Editing a nanobody against a hemerythrin-like protein

The target was a hemerythrin-like domain-containing protein from Betaproteobacteria.

Target sequence: MQTSTAAPELMHWTDSLNTGDARMDETHQEFVDMINQILATPEDEQLPVYKAFLAHTVEHFAQEERWMLATGFSADNCHAEHHATILETMRVVEAHYLDTDKQIITRLAEALAEWFPGHANSMDAGLAAHLKSVGFDSETETLADPSAIKNVTMSGCGSVSCTS

Starting nanobody, numbered sequentially along the chain: EVQLVESGGGLVQAGGSLRLFCAASGFDENEPVLAWLRQAPGKRREWVAMINSRRSYMYADSVKDRFTISRDNAKNTVSLQMNSLKPEDTAIYFCAAPNLKWVIRDLFKRHWGQGTQVTVSS

Folding the sequences together gives this model.
Amino acid sequence: MQTSTAAPELMHWTDSLNTGDARMDETHQEFVDMINQILATPEDEQLPVYKAFLAHTVEHFAQEERWMLATGFSADNCHAEHHATILETMRVVEAHYLDTDKQIITRLAEALAEWFPGHANSMDAGLAAHLKSVGFDSETETLADPSAIKNVTMSGCGSVSCTS
Amino acid sequence: EVQLVESGGGLVQAGGSLRLFCAASGFDENEPVLAWLRQAPGKRREWVAMINSRRSYMYADSVKDRFTISRDNAKNTVSLQMNSLKPEDTAIYFCAAPNLKWVIRDLFKRHWGQGTQVTVSS
């Protein structure tokens, strides 16, 4: 007697995921779309879509880190540490998939879907607000008035380890 | 109790070589994935190399063709041969045993050693 098993639940985009920065929100929509593409792919066929997702995530995080550097963050800030940890996890998952565990990419996609709303609504939303407050244009990656960051206290002195 | 102990770091001139070692103990079975990470001053941590129990290797693009990861399953050790070292390779190098059961349950949980300093002078 088999029970009816629904297809993996897709991650739904909702307006609550918007950070308010148009370029960031577009990249976040792509992130969600690629998670769903993985979940819709048979587990033994997931490697190509996973590698594409990993490449997109590398650029997604690099884009935000460029914006951080341009607006006064140090390179080793708490937000960047979370990015590094996620990318490391994605490499570990690839290594296990290549070994014997063909279910691991699906499990990672589910874990990322659970993690991402909190990340977007905290660290990314905070970055989006900061970019707006200093007048940084995320599309052109330009800051019209470099003096806008002179009075902004860098989070480096208040940063906490993100790995704990 | 998982324990990871790195060794082999030191000061070397650019173009030189070093070999790092990591002893891993406290696993119930052979760890299927062992890895090297590094962190330079003021930079975020980066992945360097990984090796699984079937000897598949992966390297970061920045070290490919210069670094070689290997493992001795009988002794549960992993090493990193670093050739043609550059000043930008200066970092603390960490050995990691990312246990998959823990990684999926907590994306941020890590088991790594204390690290070993590598300094490459120009």
């Amino acid at each position: 007697m088999q029970t009816s098993t629904a297809a993996p639940e897709l991650m739904h985009w909702t307006d609550s995921l918007n950070t308010g920065d148009a370029r960031m929100d577009e990249t976040h929509q792509e992130f969600v779309d690629m998670i769903n593409q993985i979940l819709a792919t048979p587990e033994d066929e997931q490697l190509p879509v996973y590698k594409a997702f990993l490449a997109h995530t590398v650029e997604h995080f690099a884009q935000e880190e460029r914006w951080m550097l341009a607006t006064g963050f140090s390179a080793d800030n708490c937000h960047a540490e979370h990015h590094a940890t996620i990318l490391e996890t994605m490499r570990v998952v690839e290594a296990h998939y290549l070994d014997t565990d063909k279910q691991i990419i699906t499990r990672l996609a589910e874990a990322l879907a659970e993690w991402f709303p909190g990340h977007a609504n905290s660290m990314d939303a905070g970055l989006a607000a900061h970019l707006k407050s200093v007048g940084f244009d995320s599309e052109t990656e330009t800051l019209a008035d470099p003096s806008a960051i002179k009075n902004v206290t860098m989070s480096g002195c208040g940063s906490v380890s993100c790995t704990s | 109790e998982v324990q990871l102990v790195e060794s082999g770091g030191g000061l070397v001139q650019a173009g030189g070589s070093l070999r790092l070692f990591c002893a891993a103990s406290g696993f119930d079975e052979n760890e299927p994935v062992l890895a090297w990470l590094r962190q330079a001053p003021g930079k975020r941590r980066e992945w360097v190399a990984m090796i699984n129990s079937r000897r598949s290797y992966m390297y970061a693009d920045s070290v490919k063709d210069r670094f070689t990861i290997s493992r001795d399953n009988a002794k549960n050790t992993v090493s990193l041969q670093m050739n043609s070292l550059k000043p930008e390779d200066t970092a603390i190098y960490f050995c990691a045993a990312p246990n998959l059961k823990w990684v999926i349950r907590d994306l941020f949980k890590r088991h790594w050693g204390q690290g070993t300093q590598v300094t490459v002078s120009s």

All structures and binding changes described here were computed predictions, not measurements.

Step 1. L107P replaced a CDR3 leucine that lay against target I86, A111 and W115 and made a backbone hydrogen bond to T89. With the starting design as the baseline, predicted affinity stayed about level, and the start remained the running best. The proline touched only target T85, but binder I104 picked up A111 and W115, perhaps compensating.

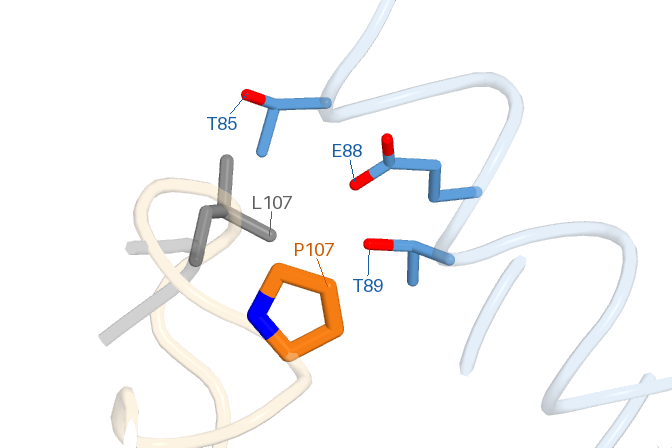
L107P near target T85, E88 and T89, with the old binder laid onto the new pose, the old side chain gray, the new orange and target residues blue. Here and below, any dashes link polar atoms that lie close in one sampled model; the text follows the consensus of the predictions, so the two can differ.

Step 2. M58R and V103N changed a CDR2 methionine touching target E94 and A95 and a CDR3 valine touching T89. Against the running best, predicted binding was far weaker. No reliable pose emerged, so neither edit could be singled out.

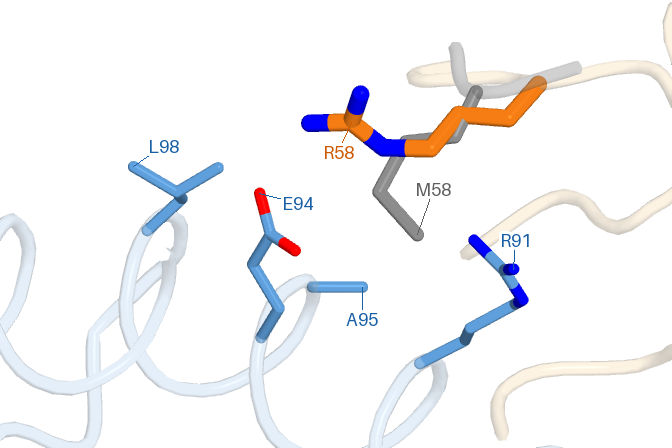
M58R near target R91, E94, A95 and L98.

Step 3. P32A in CDR1 and N52F in CDR2 replaced residues touching target H96 and D99, respectively. According to the prediction, this variant bound far worse than the running best. Its placement was uncertain. Phenylalanine may have suited the acidic D99 poorly, though losing the rigid proline could also have mattered.

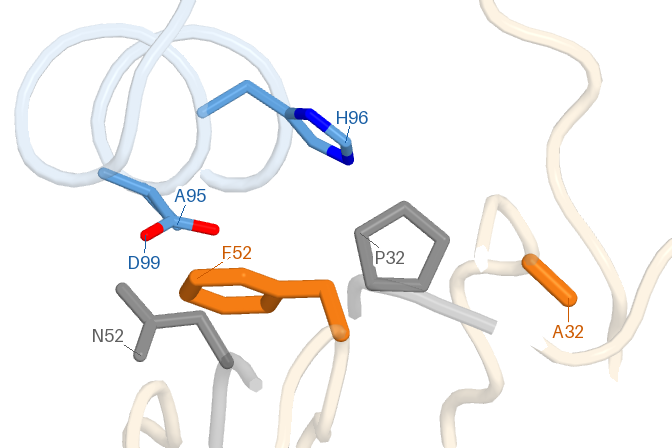
P32A and N52F near target A95, H96 and D99.

Step 4. S53A removed a CDR2 hydroxyl that hydrogen-bonded to target D99. Engineered into the running best, it roughly preserved predicted binding and was not kept. The alanine made no steady contact, so the bond seemed dispensable, perhaps because binder N52 and R54 also engaged D99.

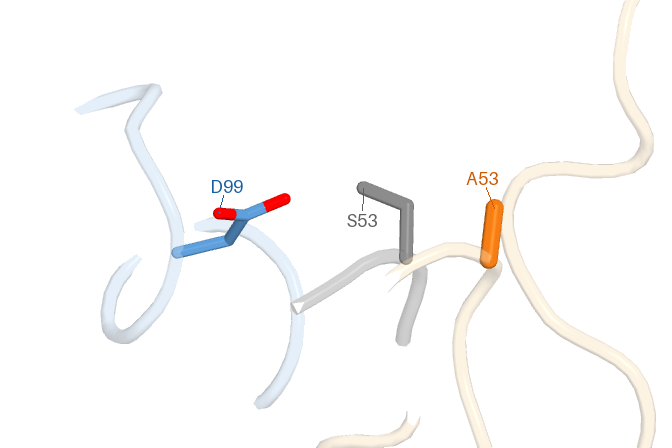
S53A near target D99.

Step 5. M50W and N52Y replaced CDR2 residues, the first resting on target R91 and V92, the second on D99. The pair was expected to worsen binding greatly. The binder could not be placed confidently; two large rings may have crowded the helix.

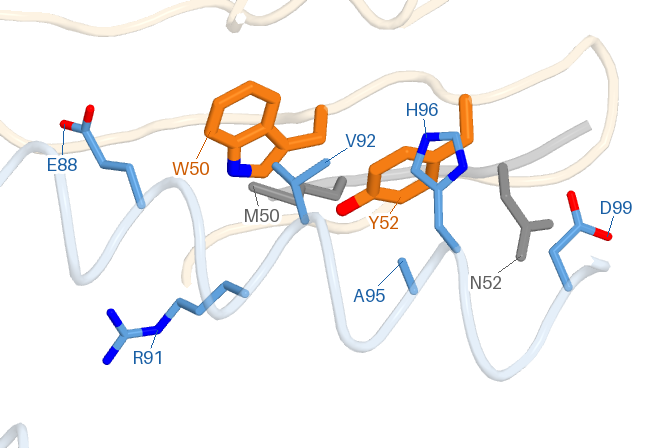
M50W and N52Y near target R91, V92, A95 and D99.

Step 6. M50E changed the same methionine, while F108H changed a CDR3 phenylalanine nestled against target H82, T85, I86 and W115. The computed call was greatly weakened binding relative to the running best. No dependable structure resulted, but both edits made packing residues more polar, and polar groups are costly to bury.

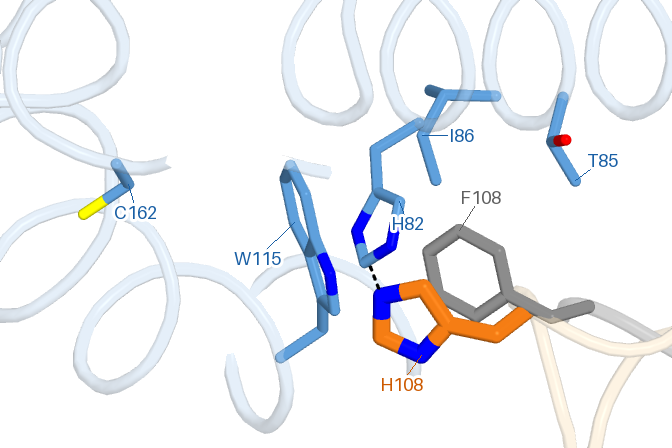
F108H near target H82, T85, I86 and W115.

Step 7. N52R and F108Q replaced the asparagine beside target D99 and that same phenylalanine. With the running best as the baseline, they sharply lowered predicted affinity. The pose was unresolved. Arginine might have paired with D99, but its bulk, or the loss of hydrophobic packing at binder position 108, may have outweighed any attraction.

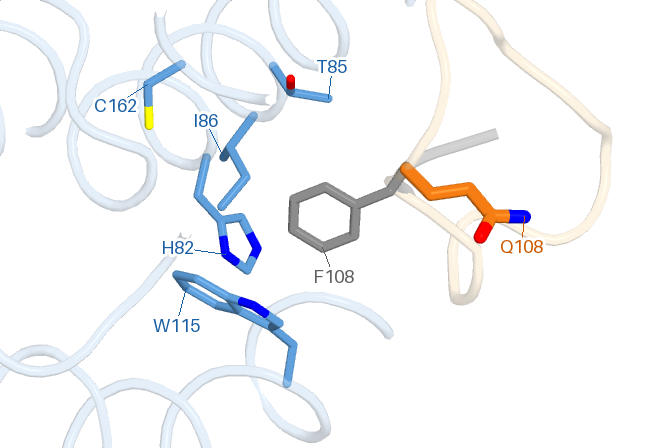
F108Q near target H82, T85, I86 and W115.

Step 8. R110L replaced a CDR3 arginine that formed a salt bridge with target E88 and hydrogen bonds to T89 and the T85 backbone. Versus the running best, modelled binding was far weaker. No trustworthy pose remained. Leucine's side chain cannot make those bonds, so this design probably depended on them or could not accommodate a greasy group there.

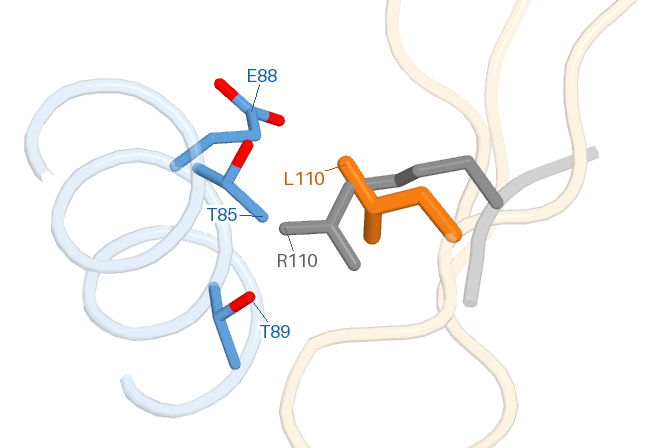
R110L near target T85, E88 and T89.

Step 9. P98R and L100I changed CDR3, where the proline touched target V92 and the leucine touched target H96 and I104. According to the prediction, the variant bound better, and it became the running best. Binder R98 formed a salt bridge with target E88 and a hydrogen bond to T89, while I100 retained H96. Binder N52 and S56 also gained hydrogen bonds to D99, although CDR1 lost some packing. The new charge pairing plausibly helped, but neither edit was tested alone.

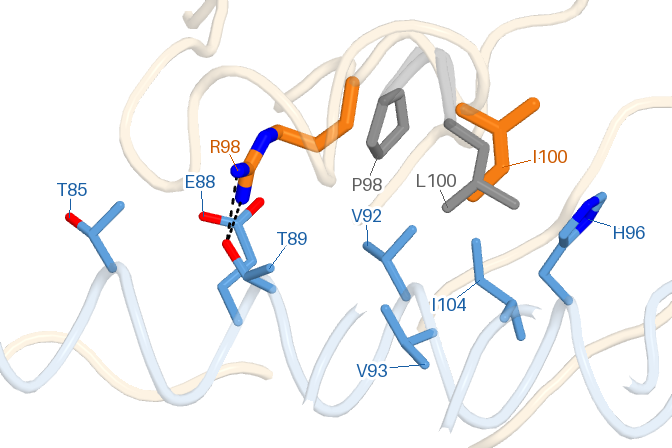
P98R and L100I near target E88, T89, V92 and H96.

Step 10. V33Y replaced a CDR1 valine that now touched only target V92. Engineered into the running best, it tightened predicted binding and was carried forward. The tyrosine spanned target V92, A95 and H96 and hydrogen-bonded to H96. Its ring probably restored the packing lost in the previous step, with the added benefit of a polar contact.

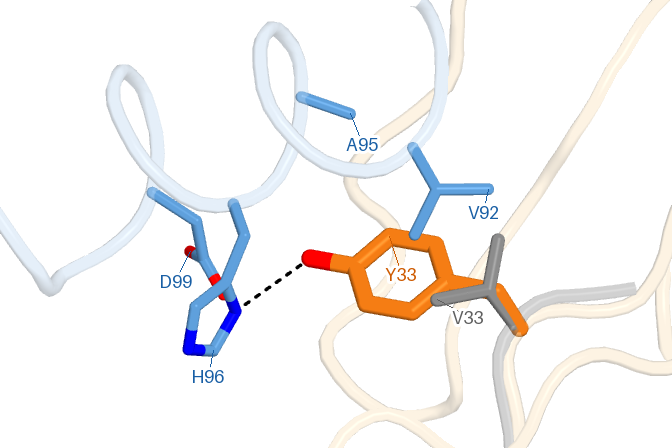
V33Y near target V92, A95, H96 and D99.

Step 11. R54K altered a CDR2 arginine salt-bridged to target D99, and K109A a CDR3 lysine with no steady contact. Taken together, they were expected to worsen binding. Neither new residue held on to the target. The lost salt bridge was the likelier cause, since lysine lacks arginine's reach and forked tip, though K109A could have acted indirectly.

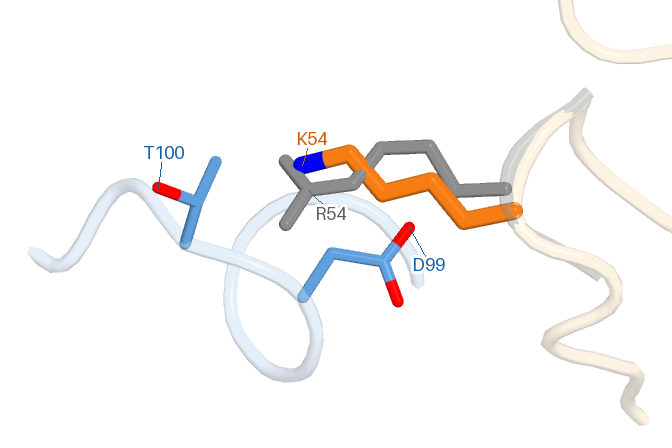
R54K near target D99 and T100.

Step 12. R98K and I100R changed the CDR3 arginine, then contacting target T89 and V92, and the isoleucine resting on H96. The predicted verdict was much weaker binding than the running best. No convincing pose was found. Lysine may have failed to reproduce arginine's bonds, or a long charged chain may have fitted poorly against H96.

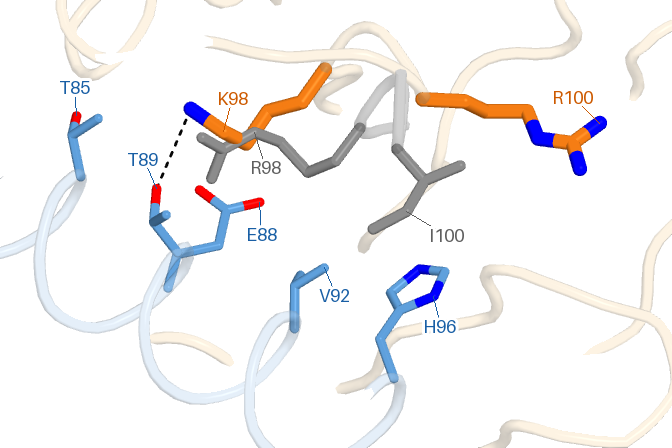
R98K and I100R near target E88, T89, V92 and H96.

Step 13. Y33Q and R98N replaced the tyrosine covering target V92, A95 and H96 and the arginine bonded to T89. Relative to the running best, they greatly lowered computed affinity. Both new residues touched only V92, suggesting that these smaller amides could not supply the same packing and hydrogen bonds.

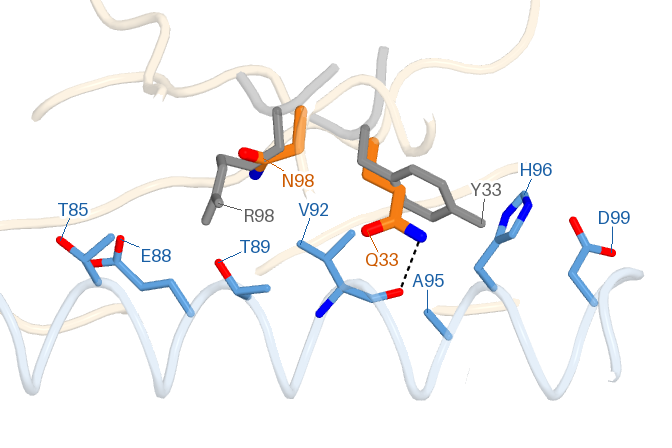
Y33Q and R98N near target T89, V92, A95 and H96.

Step 14. R54K and M58K changed the CDR2 arginine paired with target D99 and the methionine lying on E94 and A95. Against the running best, predicted binding was weaker. Binder K54 only grazed D99, while K58 formed a salt bridge with E94 but sat near the target's positive K51. Repulsion, the loosened D99 contact, or both could have been responsible.

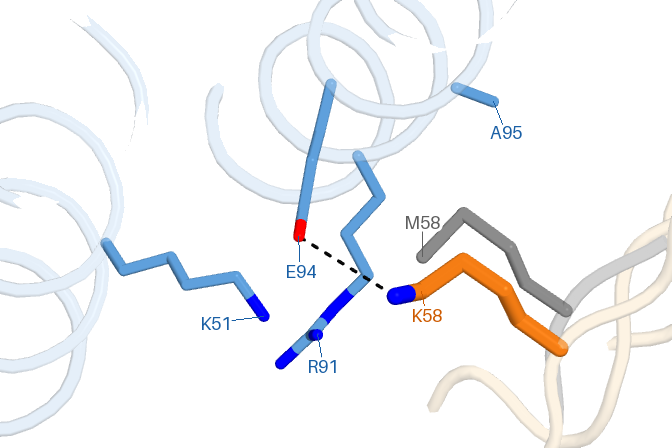
M58K near target K51, R91, E94 and A95.

Step 15. F108L and R110G changed the CDR3 phenylalanine on target H82, T85, I86 and W115 and the arginine then bonded to E81, E88 and T85. The variant was predicted to bind better and became the running best. Binder L108 kept all its partners but W115, and G110 made no steady contact. Binder L107 gained target L112, while framework W112 and R44 reached T85 and H83, respectively. Unlike in step 8, binder R98 was available to serve E88 and T89, which may have made R110 expendable; glycine may also have allowed closer packing. The two edits' contributions were not separated.

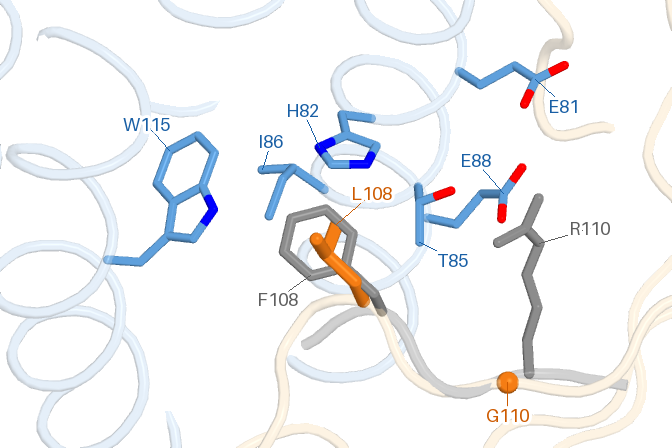
F108L and R110G near target E81, H82, T85, I86, E88 and W115.

Step 16. N52S and L107P replaced the CDR2 asparagine hydrogen-bonded to target D99 and the CDR3 leucine set against target I86, A111, L112 and W115. Built into the running best, they greatly loosened modelled binding. Serine kept the D99 bond, but proline lost I86 and W115, and binder R44 and R45 shed contacts. The proline had been tolerated in step 1, so the remodelled CDR3 may have relied more on this leucine, or N52S contributed.

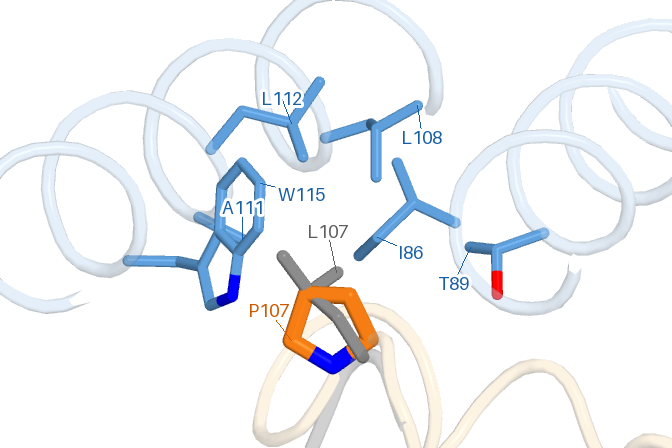
L107P near target I86, T89, A111, L112 and W115.

Step 17. R98Y and L108S changed the CDR3 arginine engaging target E88, T89 and V92 and the leucine touching H82, T85 and I86. This pair was expected to worsen binding and was not kept. Tyrosine hydrogen-bonded to E88 but lost the salt bridge and the T89 bond, while serine merely brushed T85 and T89. Lost charge pairing, lost hydrophobic packing, or both probably explained the decline.

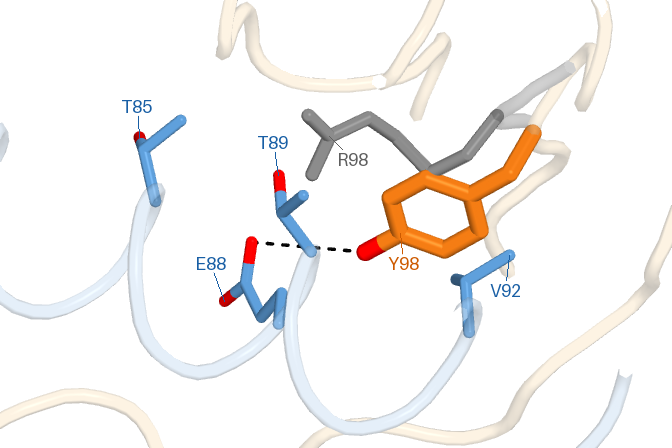
R98Y near target T85, E88, T89 and V92.

The overall best design came from step 15 and carried V33Y, P98R, L100I, F108L and R110G. It was predicted to bind far better than the start, with a confidently modelled interface.

Final sequence: EVQLVESGGGLVQAGGSLRLFCAASGFDENEPYLAWLRQAPGKRREWVAMINSRRSYMYADSVKDRFTISRDNAKNTVSLQMNSLKPEDTAIYFCAARNIKWVIRDLLKGHWGQGTQVTVSS

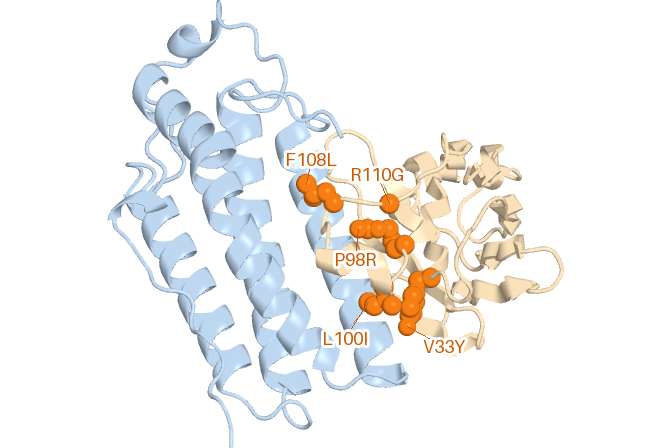
The final complex, with the target pale blue, the binder pale orange and side chains differing from the start as orange spheres.

The predictions favored a binder that combined hydrophobic packing on the target's helices with well-placed polar partners. Tyrosine at binder position 33, the only improvement traced to one edit, covered target V92, A95 and H96. Arginine at 98 engaged E88 and T89, alongside isoleucine at 100 on H96. Leucines at 107 and 108 covered the patch around target I86. Binder M50 and M58 supplied further packing, N52 bonded to D99, and framework R44 and R45 paired with target E65 and E88.

The predictions disfavored variants with bulky residues at binder position 52, polar ones at 108, positive charges at 58, lysine at 54, or replacements for M50 or R98, although all of these came in paired edits. Giving up R110 was favored only as glycine, together with F108L, in a design where R98 already faced E88 and T89.